An exposed isoleucine on a helix lies at the heart of this site, with binder side chains gathered around it. The target is an acylphosphatase-like domain-containing protein from Alphaproteobacteria, and the binder is a nanobody. All structures and outcomes here are computed predictions, untested by experiment.

Target: MDYESGEFGRGGQNLCAVELTYRGTLGEPFVAFAIDRARRLSLNGWISPGPDGVRIAAQGPQAMVDAFEIVCSLGPIQADVREWCRSDLQPGLNRDGFERR

Starting nanobody: EVQLVESGGGLVQPGGSLTLSCAASGFIPDDSIMAWYRQAPGKKRELVAGINSAGKTNYMDSVKGRFTISRDNAKNSVYLQMNSLRAEDTAVYYCATIIFIREGDGPWIFTLLWGQGTLVTVSS

The two are predicted to dock like this:
């Protein structure tokens, strides 16, 4: 059984970029929550609400990206996150902060 | 320095149950978020379940109805009750704790703590 070499906690400083999609009863409270948390974590990227869910691209240290995924899966009290998915991206997002598109 | 120590992993037959425990060896703020991640051989790591200080939970789709996350703030512990286990649940399970602290108007301080993992094998 081959084990993927990545280990939690050891890649925390490595630059990581992900796309996250959140679905559920989200609304503007979720979007504001996600922007706030991304900025607390000093992540770069963007958030884009759409008909198929709220899409997020986030870049930063792996530990901060992982924390962001966790906090958004729970969301604020006004939102009901029913599902999410994560895809790895190649690093290269703009480093001009974290903004709504 | 706070450390997270997981326990409760092991070998179990399909349909069986296990309870994973994760204990912190130091102070964890009441407003922390606790979570379980897993990584199966040859697979990307995935967030399994999370729980905040108010007891709000979320679960990945494939474990909903089978797994239950809970926390005991007095014992600085988080648990994962795993029922109706399947072969695809085989993985190393990791406990995580996320802490955000802000003193006054200063910057937020972020801490993410990981345990060393506990192996769960579901096999006949």
């Amino acid at each position: 059984m081959d084990y993927e070499s990545g280990e939690f906690g050891r890649g925390g400083q490595n630059l990581c970029a992900v796309e996250l999609t959140y679905r559920g009863t989200l609304g503007e409270p979720f979007v504001a929550f996600a922007i706030d948390r991304a900025r607390r974590l000093s992540l770069n990227g963007w958030i884009s609400p759409g008909p198929d869910g709220v899409r997020i691209a986030a870049q930063g240290p792996q530990a901060m990206v992982d924390a962001f995924e966790i906090v958004c899966s729970l969301g604020p009290i006004q939102a009901d996150v029913r599902e999410w998915c994560r895809s790895d991206l190649q690093p290269g997002l703009n480093r001009d902060g974290f903004e709504r598109r | 320095e706070v450390q997270l120590v997981e326990s409760g992993g092991g070998l179990v037959q399909p349909g069986g149950s296990l309870t994973l425990s994760c204990a912190a060896s130091g102070f964890i703020p009441d407003d922390s978020i606790m979570a379980w991640y897993r990584q199966a051989p040859g697979k990307k790591r995935e967030l399994v379940a999370g729980i905040n200080s108010a007891g709000k939970t979320n679960y990945m789709d494939s474990v909903k109805g089978r797994f239950t996350i809970s926390r005991d703030n007095a014992k600085n512990s988080v648990y994962l009750q795993m029922n109706s286990l399947r072969a695809e649940d085989t993985a190393v399970y990791y406990c995580a704790t996320i802490i955000f602290i802000r003193e006054g108007d200063g910057p937020w301080i972020f801490t993410l703590l990981w345990g060393q993992g506990t192996l769960v094998t579901v096999s006949s």

Numbering runs sequentially along each chain, not by an antibody scheme. Each round edits the parent, the best nanobody so far, which stays unless a variant improves on it.

Problem: Asparagine 58 in CDR2 hydrogen-bonds to the target backbone at Ser73 and Val81 and rests against Ser73 and Trp84. What does editing it to leucine do?

Solution: The modelled interaction gets much weaker, and no reliable pose emerges. Leucine is similar in size, but its side chain cannot form hydrogen bonds, which probably leaves the target backbone unsatisfied.

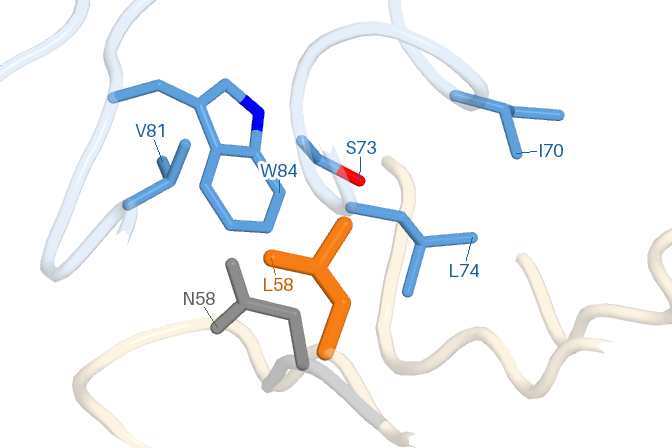
Asparagine 58 (gray) to leucine (orange), overlaid on the parent's pose, with target Ser73, Val81 and Trp84 in blue. Here and below, any dashes link polar atoms that lie close in one sampled model; the discussion ignores those that don't recur across predictions.

Problem: Tyrosine 59 in CDR2 only grazes target Trp84. What if it becomes arginine?

Solution: The modelled interaction holds about level. Arginine also just brushes Trp84, although the pose shifts and some packing on target Ile70 and Phe8 disappears. This position seems peripheral.

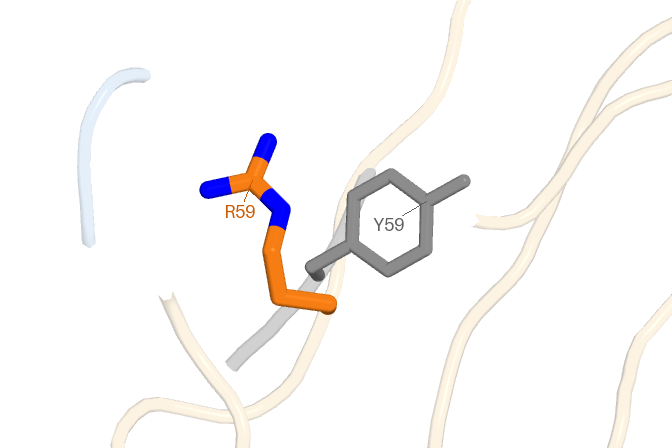
Tyrosine 59 to arginine, with no target residue near enough to show.

Problem: Isoleucine 98 in CDR3 lies against target Ala67, Ile70 and Val71. How does tryptophan fare here?

Solution: The modelled interaction gets weaker, and the nanobody cannot be placed with confidence. The large indole probably lacks room against the helix.

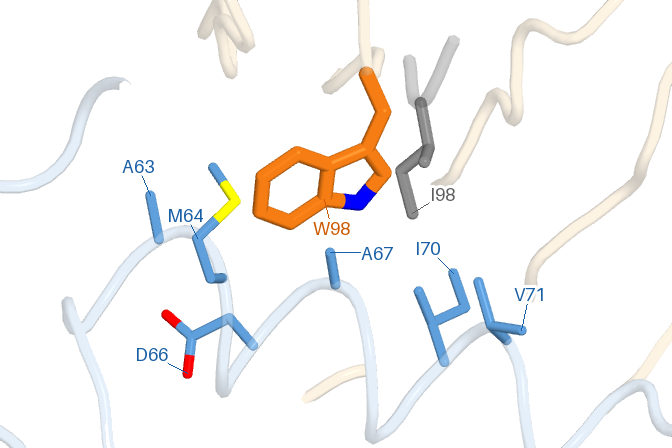
Isoleucine 98 to tryptophan, beside target Ala67, Ile70 and Val71.

Problem: Tryptophan 108 in CDR3 leans on target Arg40. What follows from editing it to glutamate?

Solution: The modelled interaction gets much stronger, and Glu108 is carried forward. It forms a salt bridge with Arg40. Charge pairing apparently suits this arginine better than an aromatic ring does, even though binder Phe100 loses contact with target Leu41.

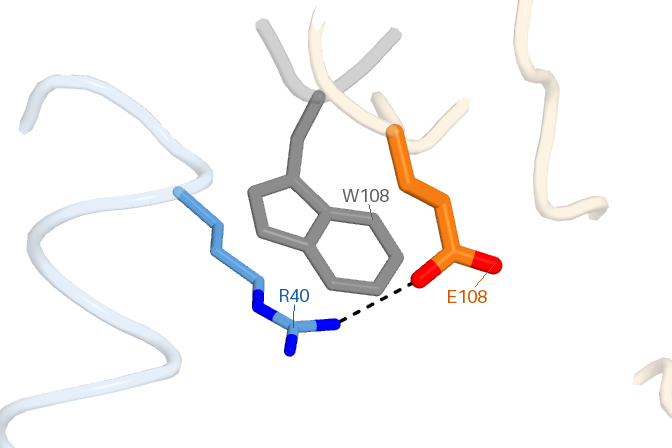
Tryptophan 108 to glutamate, beside target Arg40.

Problem: Glycine 50 in CDR2 scarcely reaches target Leu74. What happens with phenylalanine?

Solution: A much weaker modelled interaction results, with no dependable pose. Glycine's lack of a side chain may be what lets the target approach so closely.

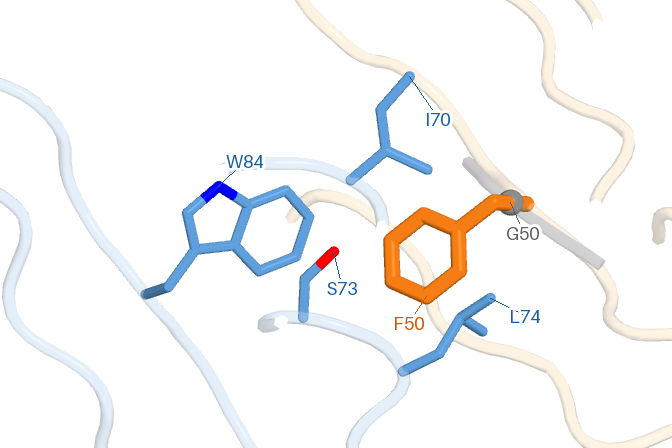
Glycine 50 to phenylalanine, near target Ile70, Ser73, Leu74 and Trp84.

Problem: In the current parent, phenylalanine 110 in CDR3 touches target Arg37, Arg40 and Leu41. How does threonine compare?

Solution: The modelled interaction gets stronger, so Thr110 joins Glu108 in the parent. Threonine sits against target Leu41 and Met64. A small, partly polar side chain may fit better where this hydrophobic patch borders charged residues.

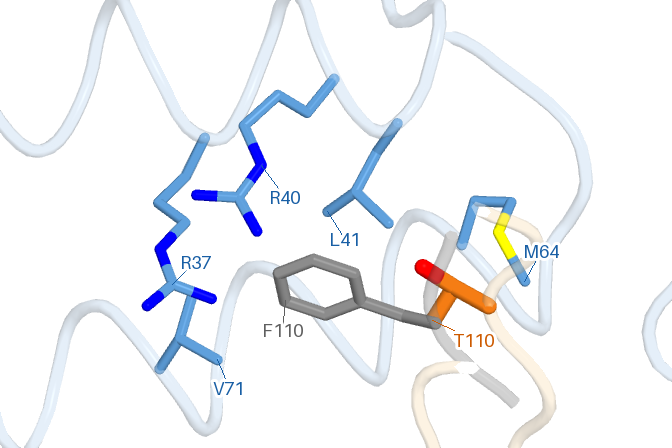
Phenylalanine 110 to threonine, among target Arg37, Arg40, Leu41 and Met64.

Problem: Asparagine 58 still bonds to the target backbone at Ser73 and Val81 and touches Trp84. What does threonine do here?

Solution: The modelled interaction is essentially unchanged, and the parent stays. Threonine keeps the Ser73 bond and contacts target Ser73, Leu74 and Trp84, while binder Met60 also reaches Trp84. The added packing plausibly offsets the lost Val81 bond.

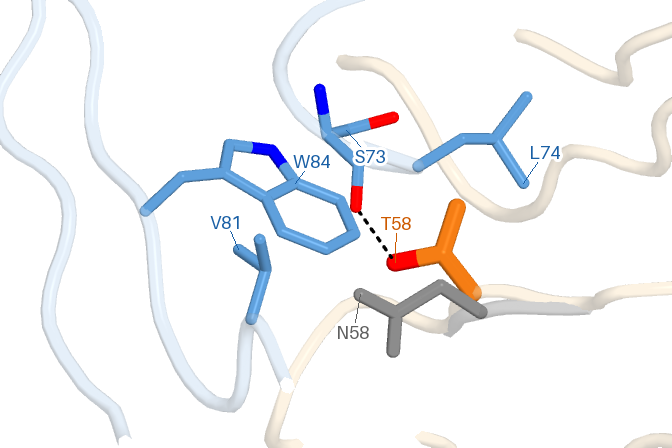
Asparagine 58 to threonine, beside target Ser73, Leu74, Val81 and Trp84.

Problem: Aspartate 105 in CDR3 has no lasting contact with the target. What if it becomes glycine?

Solution: Little changes in the modelled interaction, and the edit is not kept. Glycine makes no consistent contact either, suggesting that this position contributes little.

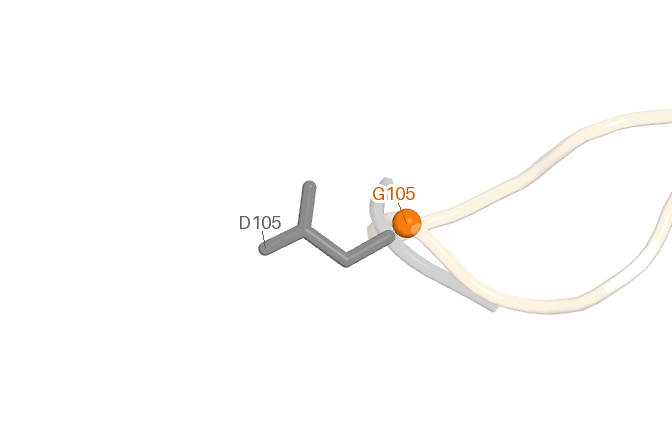
Aspartate 105 to glycine, with no target residue close enough to draw.

Problem: Asparagine 58 has the same backbone partners, target Ser73 and Val81. How does lysine fare in its place?

Solution: The modelled interaction gets much weaker, leaving the pose uncertain. Lysine can donate hydrogen bonds, but is probably too long, or too costly to bury, where asparagine and threonine fit.

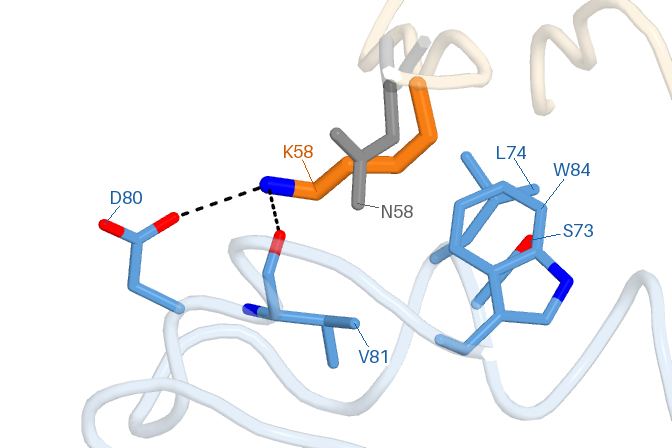
Asparagine 58 to lysine, near target Ser73, Asp80, Val81 and Trp84.

Problem: Asparagine 58 bonds to the target backbone, and threonine 110 touches target Leu41 and Met64. What comes of editing asparagine 58 to leucine and threonine 110 to isoleucine?

Solution: Together they make the modelled interaction much weaker, with no trustworthy pose. Leu58 did similar damage alone and could account for this, so the effect of Ile110 is unresolved.

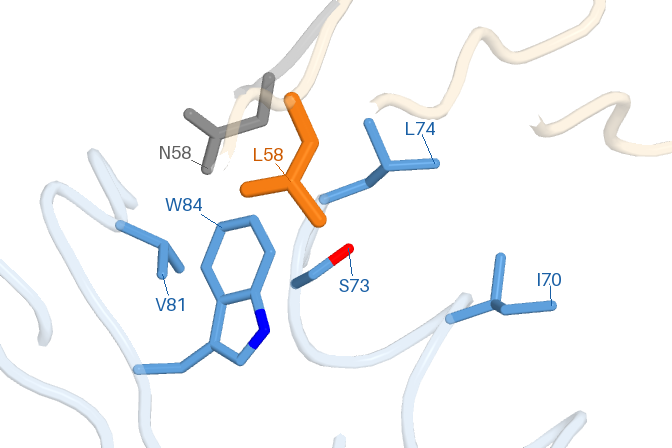
Asparagine 58 to leucine, overlaid on the parent's pose, with target Ser73, Val81 and Trp84.

Problem: Leucine 112 in CDR3 rests on target Ala63 and Asp66. What does histidine do?

Solution: The modelled interaction becomes much weaker. Histidine touches Ala63 and hydrogen-bonds to its backbone, but binder Ala35 and Tyr37 leave target Ile70, and Tyr37 loses its hydrogen bond to target Glu69. Disturbing this core seems to outweigh the new bond and some fresh packing elsewhere.

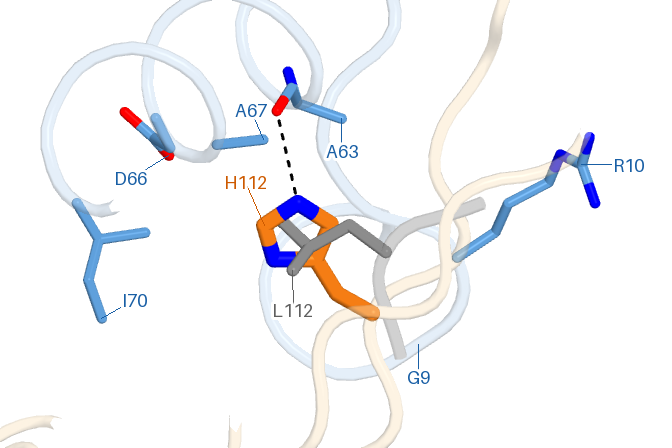
Leucine 112 to histidine, beside target Ala63, Asp66 and Ile70.

Problem: Isoleucine 51 in CDR2 skims target Leu74, while leucine 112 meets target Ala63 and Asp66. What about isoleucine 51 to leucine with leucine 112 to tyrosine?

Solution: The modelled interaction gets weaker. Both positions keep their partners and target Leu74 gains packing, but binder Tyr37 again loses target Glu69. A ring at 112 may be awkward, though neither edit is tested alone.

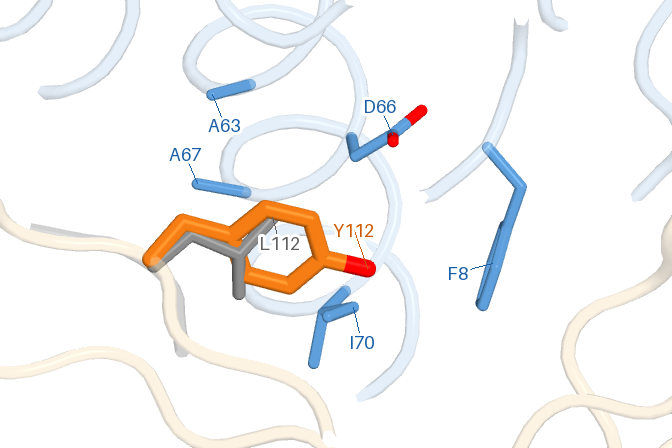
Leucine 112 to tyrosine, near target Phe8, Ala63 and Asp66.

Problem: Arginine 102 in CDR3 has no regular target partner, and threonine 110 contacts target Leu41 and Met64. How do arginine 102 to glutamate and threonine 110 to isoleucine fare together?

Solution: They give a weaker modelled interaction. Glu102 stays unengaged, and Ile110 touches target Arg40 and Leu41, leaving Met64. Either the altered packing or the loop's charge could be responsible.

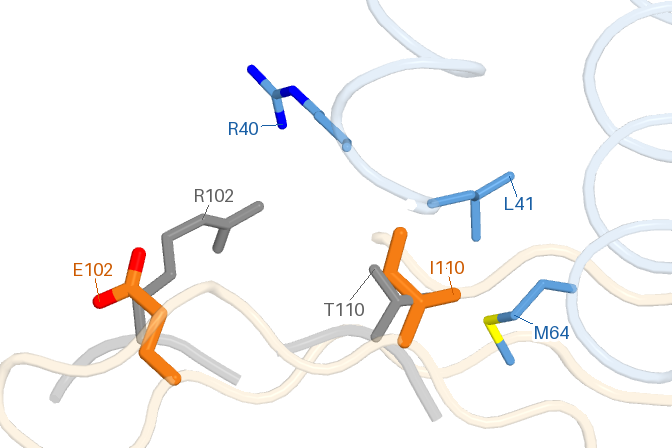
Threonine 110 to isoleucine and arginine 102 to glutamate, with target Arg40, Leu41 and Met64.

Problem: Alanine 35 in CDR1 touches target Ile70, and glycine 50 lies just within reach of target Leu74. What follows from alanine 35 to valine with glycine 50 to glutamine?

Solution: The modelled interaction gets much weaker. Val35 keeps Ile70, and Gln50 hydrogen-bonds to target Ser73 and touches Leu74 and Trp84. However, binder Tyr37 loses target Glu69 and binder Leu112 leaves target Ala63. Added bulk at either position may pry the surfaces apart.

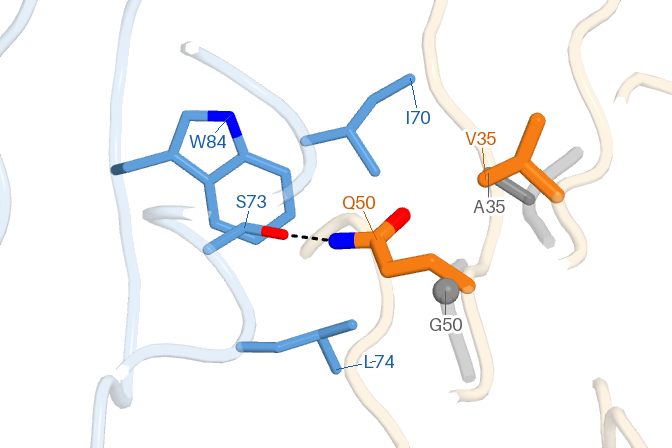
Glycine 50 to glutamine and alanine 35 to valine, with target Ile70, Ser73, Leu74 and Trp84.

Problem: Isoleucine 98 now contacts target Ala67 and Ile70. What if it becomes tyrosine?

Solution: The result is a much weaker modelled interaction. Tyrosine keeps those partners, but the pose moves: binder Ala35 and Tyr37 come off Ile70, and the bond to target Glu69 breaks. As with tryptophan, the ring is probably too bulky.

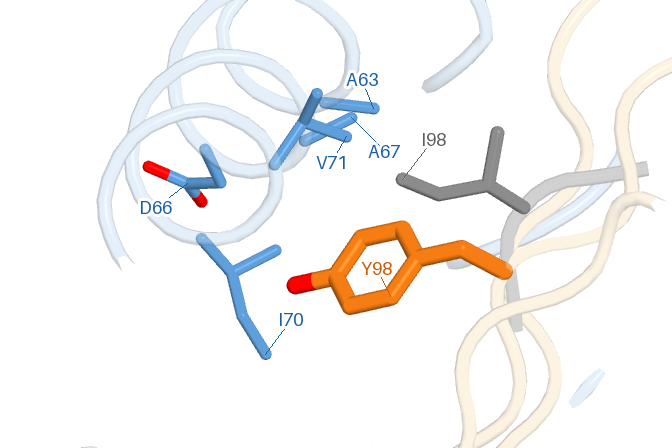
Isoleucine 98 to tyrosine, beside target Ala67, Ile70 and Val71.

Problem: Methionine 34 in CDR1 makes no sustained target contact, while asparagine 58 bonds to target Ser73 and Val81. What do methionine 34 to serine and asparagine 58 to threonine do together?

Solution: The modelled interaction gets stronger, and both edits are kept. Thr58 again bonds to Ser73 and lies against target Ser73, Leu74 and Trp84, with binder Met60 joining on Trp84. Threonine alone made little difference to this parent, which points to Ser34 or the combination. Ser34 has no stable target partner, so the contacts do not explain the gain.

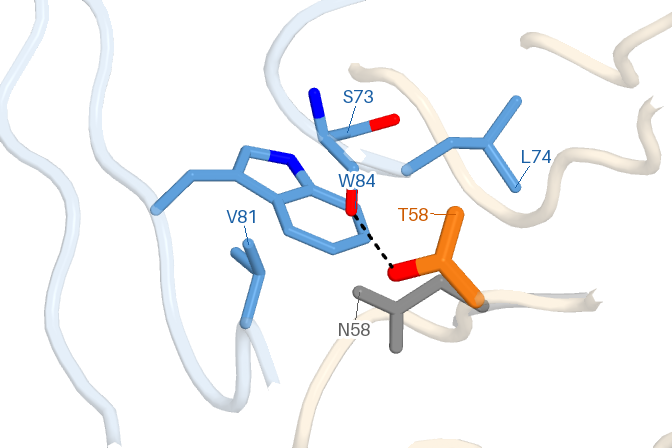
Asparagine 58 to threonine, with target Ser73, Leu74, Val81 and Trp84.

Problem: In CDR3, alanine 96 grazes target Ile70 and glutamate 108 pairs with target Arg40. What happens with alanine 96 to serine and glutamate 108 to aspartate?

Solution: The modelled interaction gets much weaker. Ser96 holds no contact, while Asp108 keeps the salt bridge and adds packing and a backbone hydrogen bond with Arg40. Binder Tyr37, though, loses target Glu69 and Ile70. The shorter acid may pull the nanobody out of position, or serine may unsettle the core.

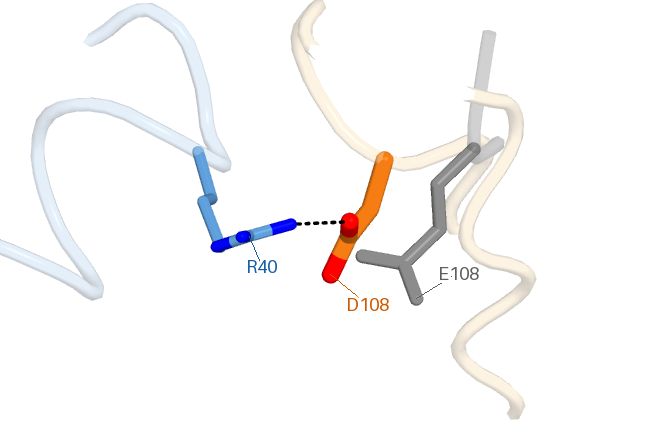
Glutamate 108 to aspartate, beside target Arg40.

The best design overall carries Ser34, Thr58, Glu108 and Thr110, and its modelled interaction is much stronger than the starting nanobody's, with a confidently predicted interface.

Final nanobody: EVQLVESGGGLVQPGGSLTLSCAASGFIPDDSISAWYRQAPGKKRELVAGINSAGKTTYMDSVKGRFTISRDNAKNSVYLQMNSLRAEDTAVYYCATIIFIREGDGPEITTLLWGQGTLVTVSS

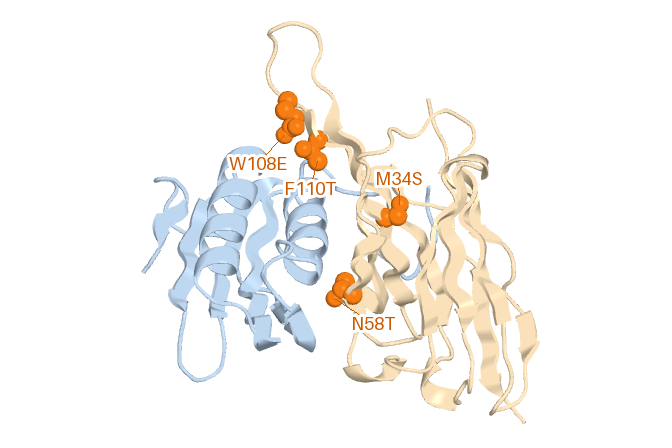
The final complex, with the target pale blue, the binder pale orange and side chains that differ from the start as orange spheres.

The predictions favor a snug hydrophobic core around target Ile70, built from binder Ala35, Tyr37, Leu47 and Ile98, with Tyr37 hydrogen-bonded to target Glu69. Nearby, framework aromatics surround target Phe8, and binder Lys44 and Arg45 pair with target Asp88 and Asp66. In CDR2, Lys56 and a short polar residue at 58 hydrogen-bond to the target backbone, with Thr58 faring best alongside Ser34. In CDR3, the predictions favor glutamate at 108 for target Arg40, compact threonine at 110 for target Leu41 and Met64, and leucine at 112.

They disfavor leucine or lysine at binder position 58, bulk at 50, and rings at 98 or 112. New contacts are a poor trade when the core suffers: every variant seen to lose the bond between binder Tyr37 and target Glu69 has a weaker modelled interaction.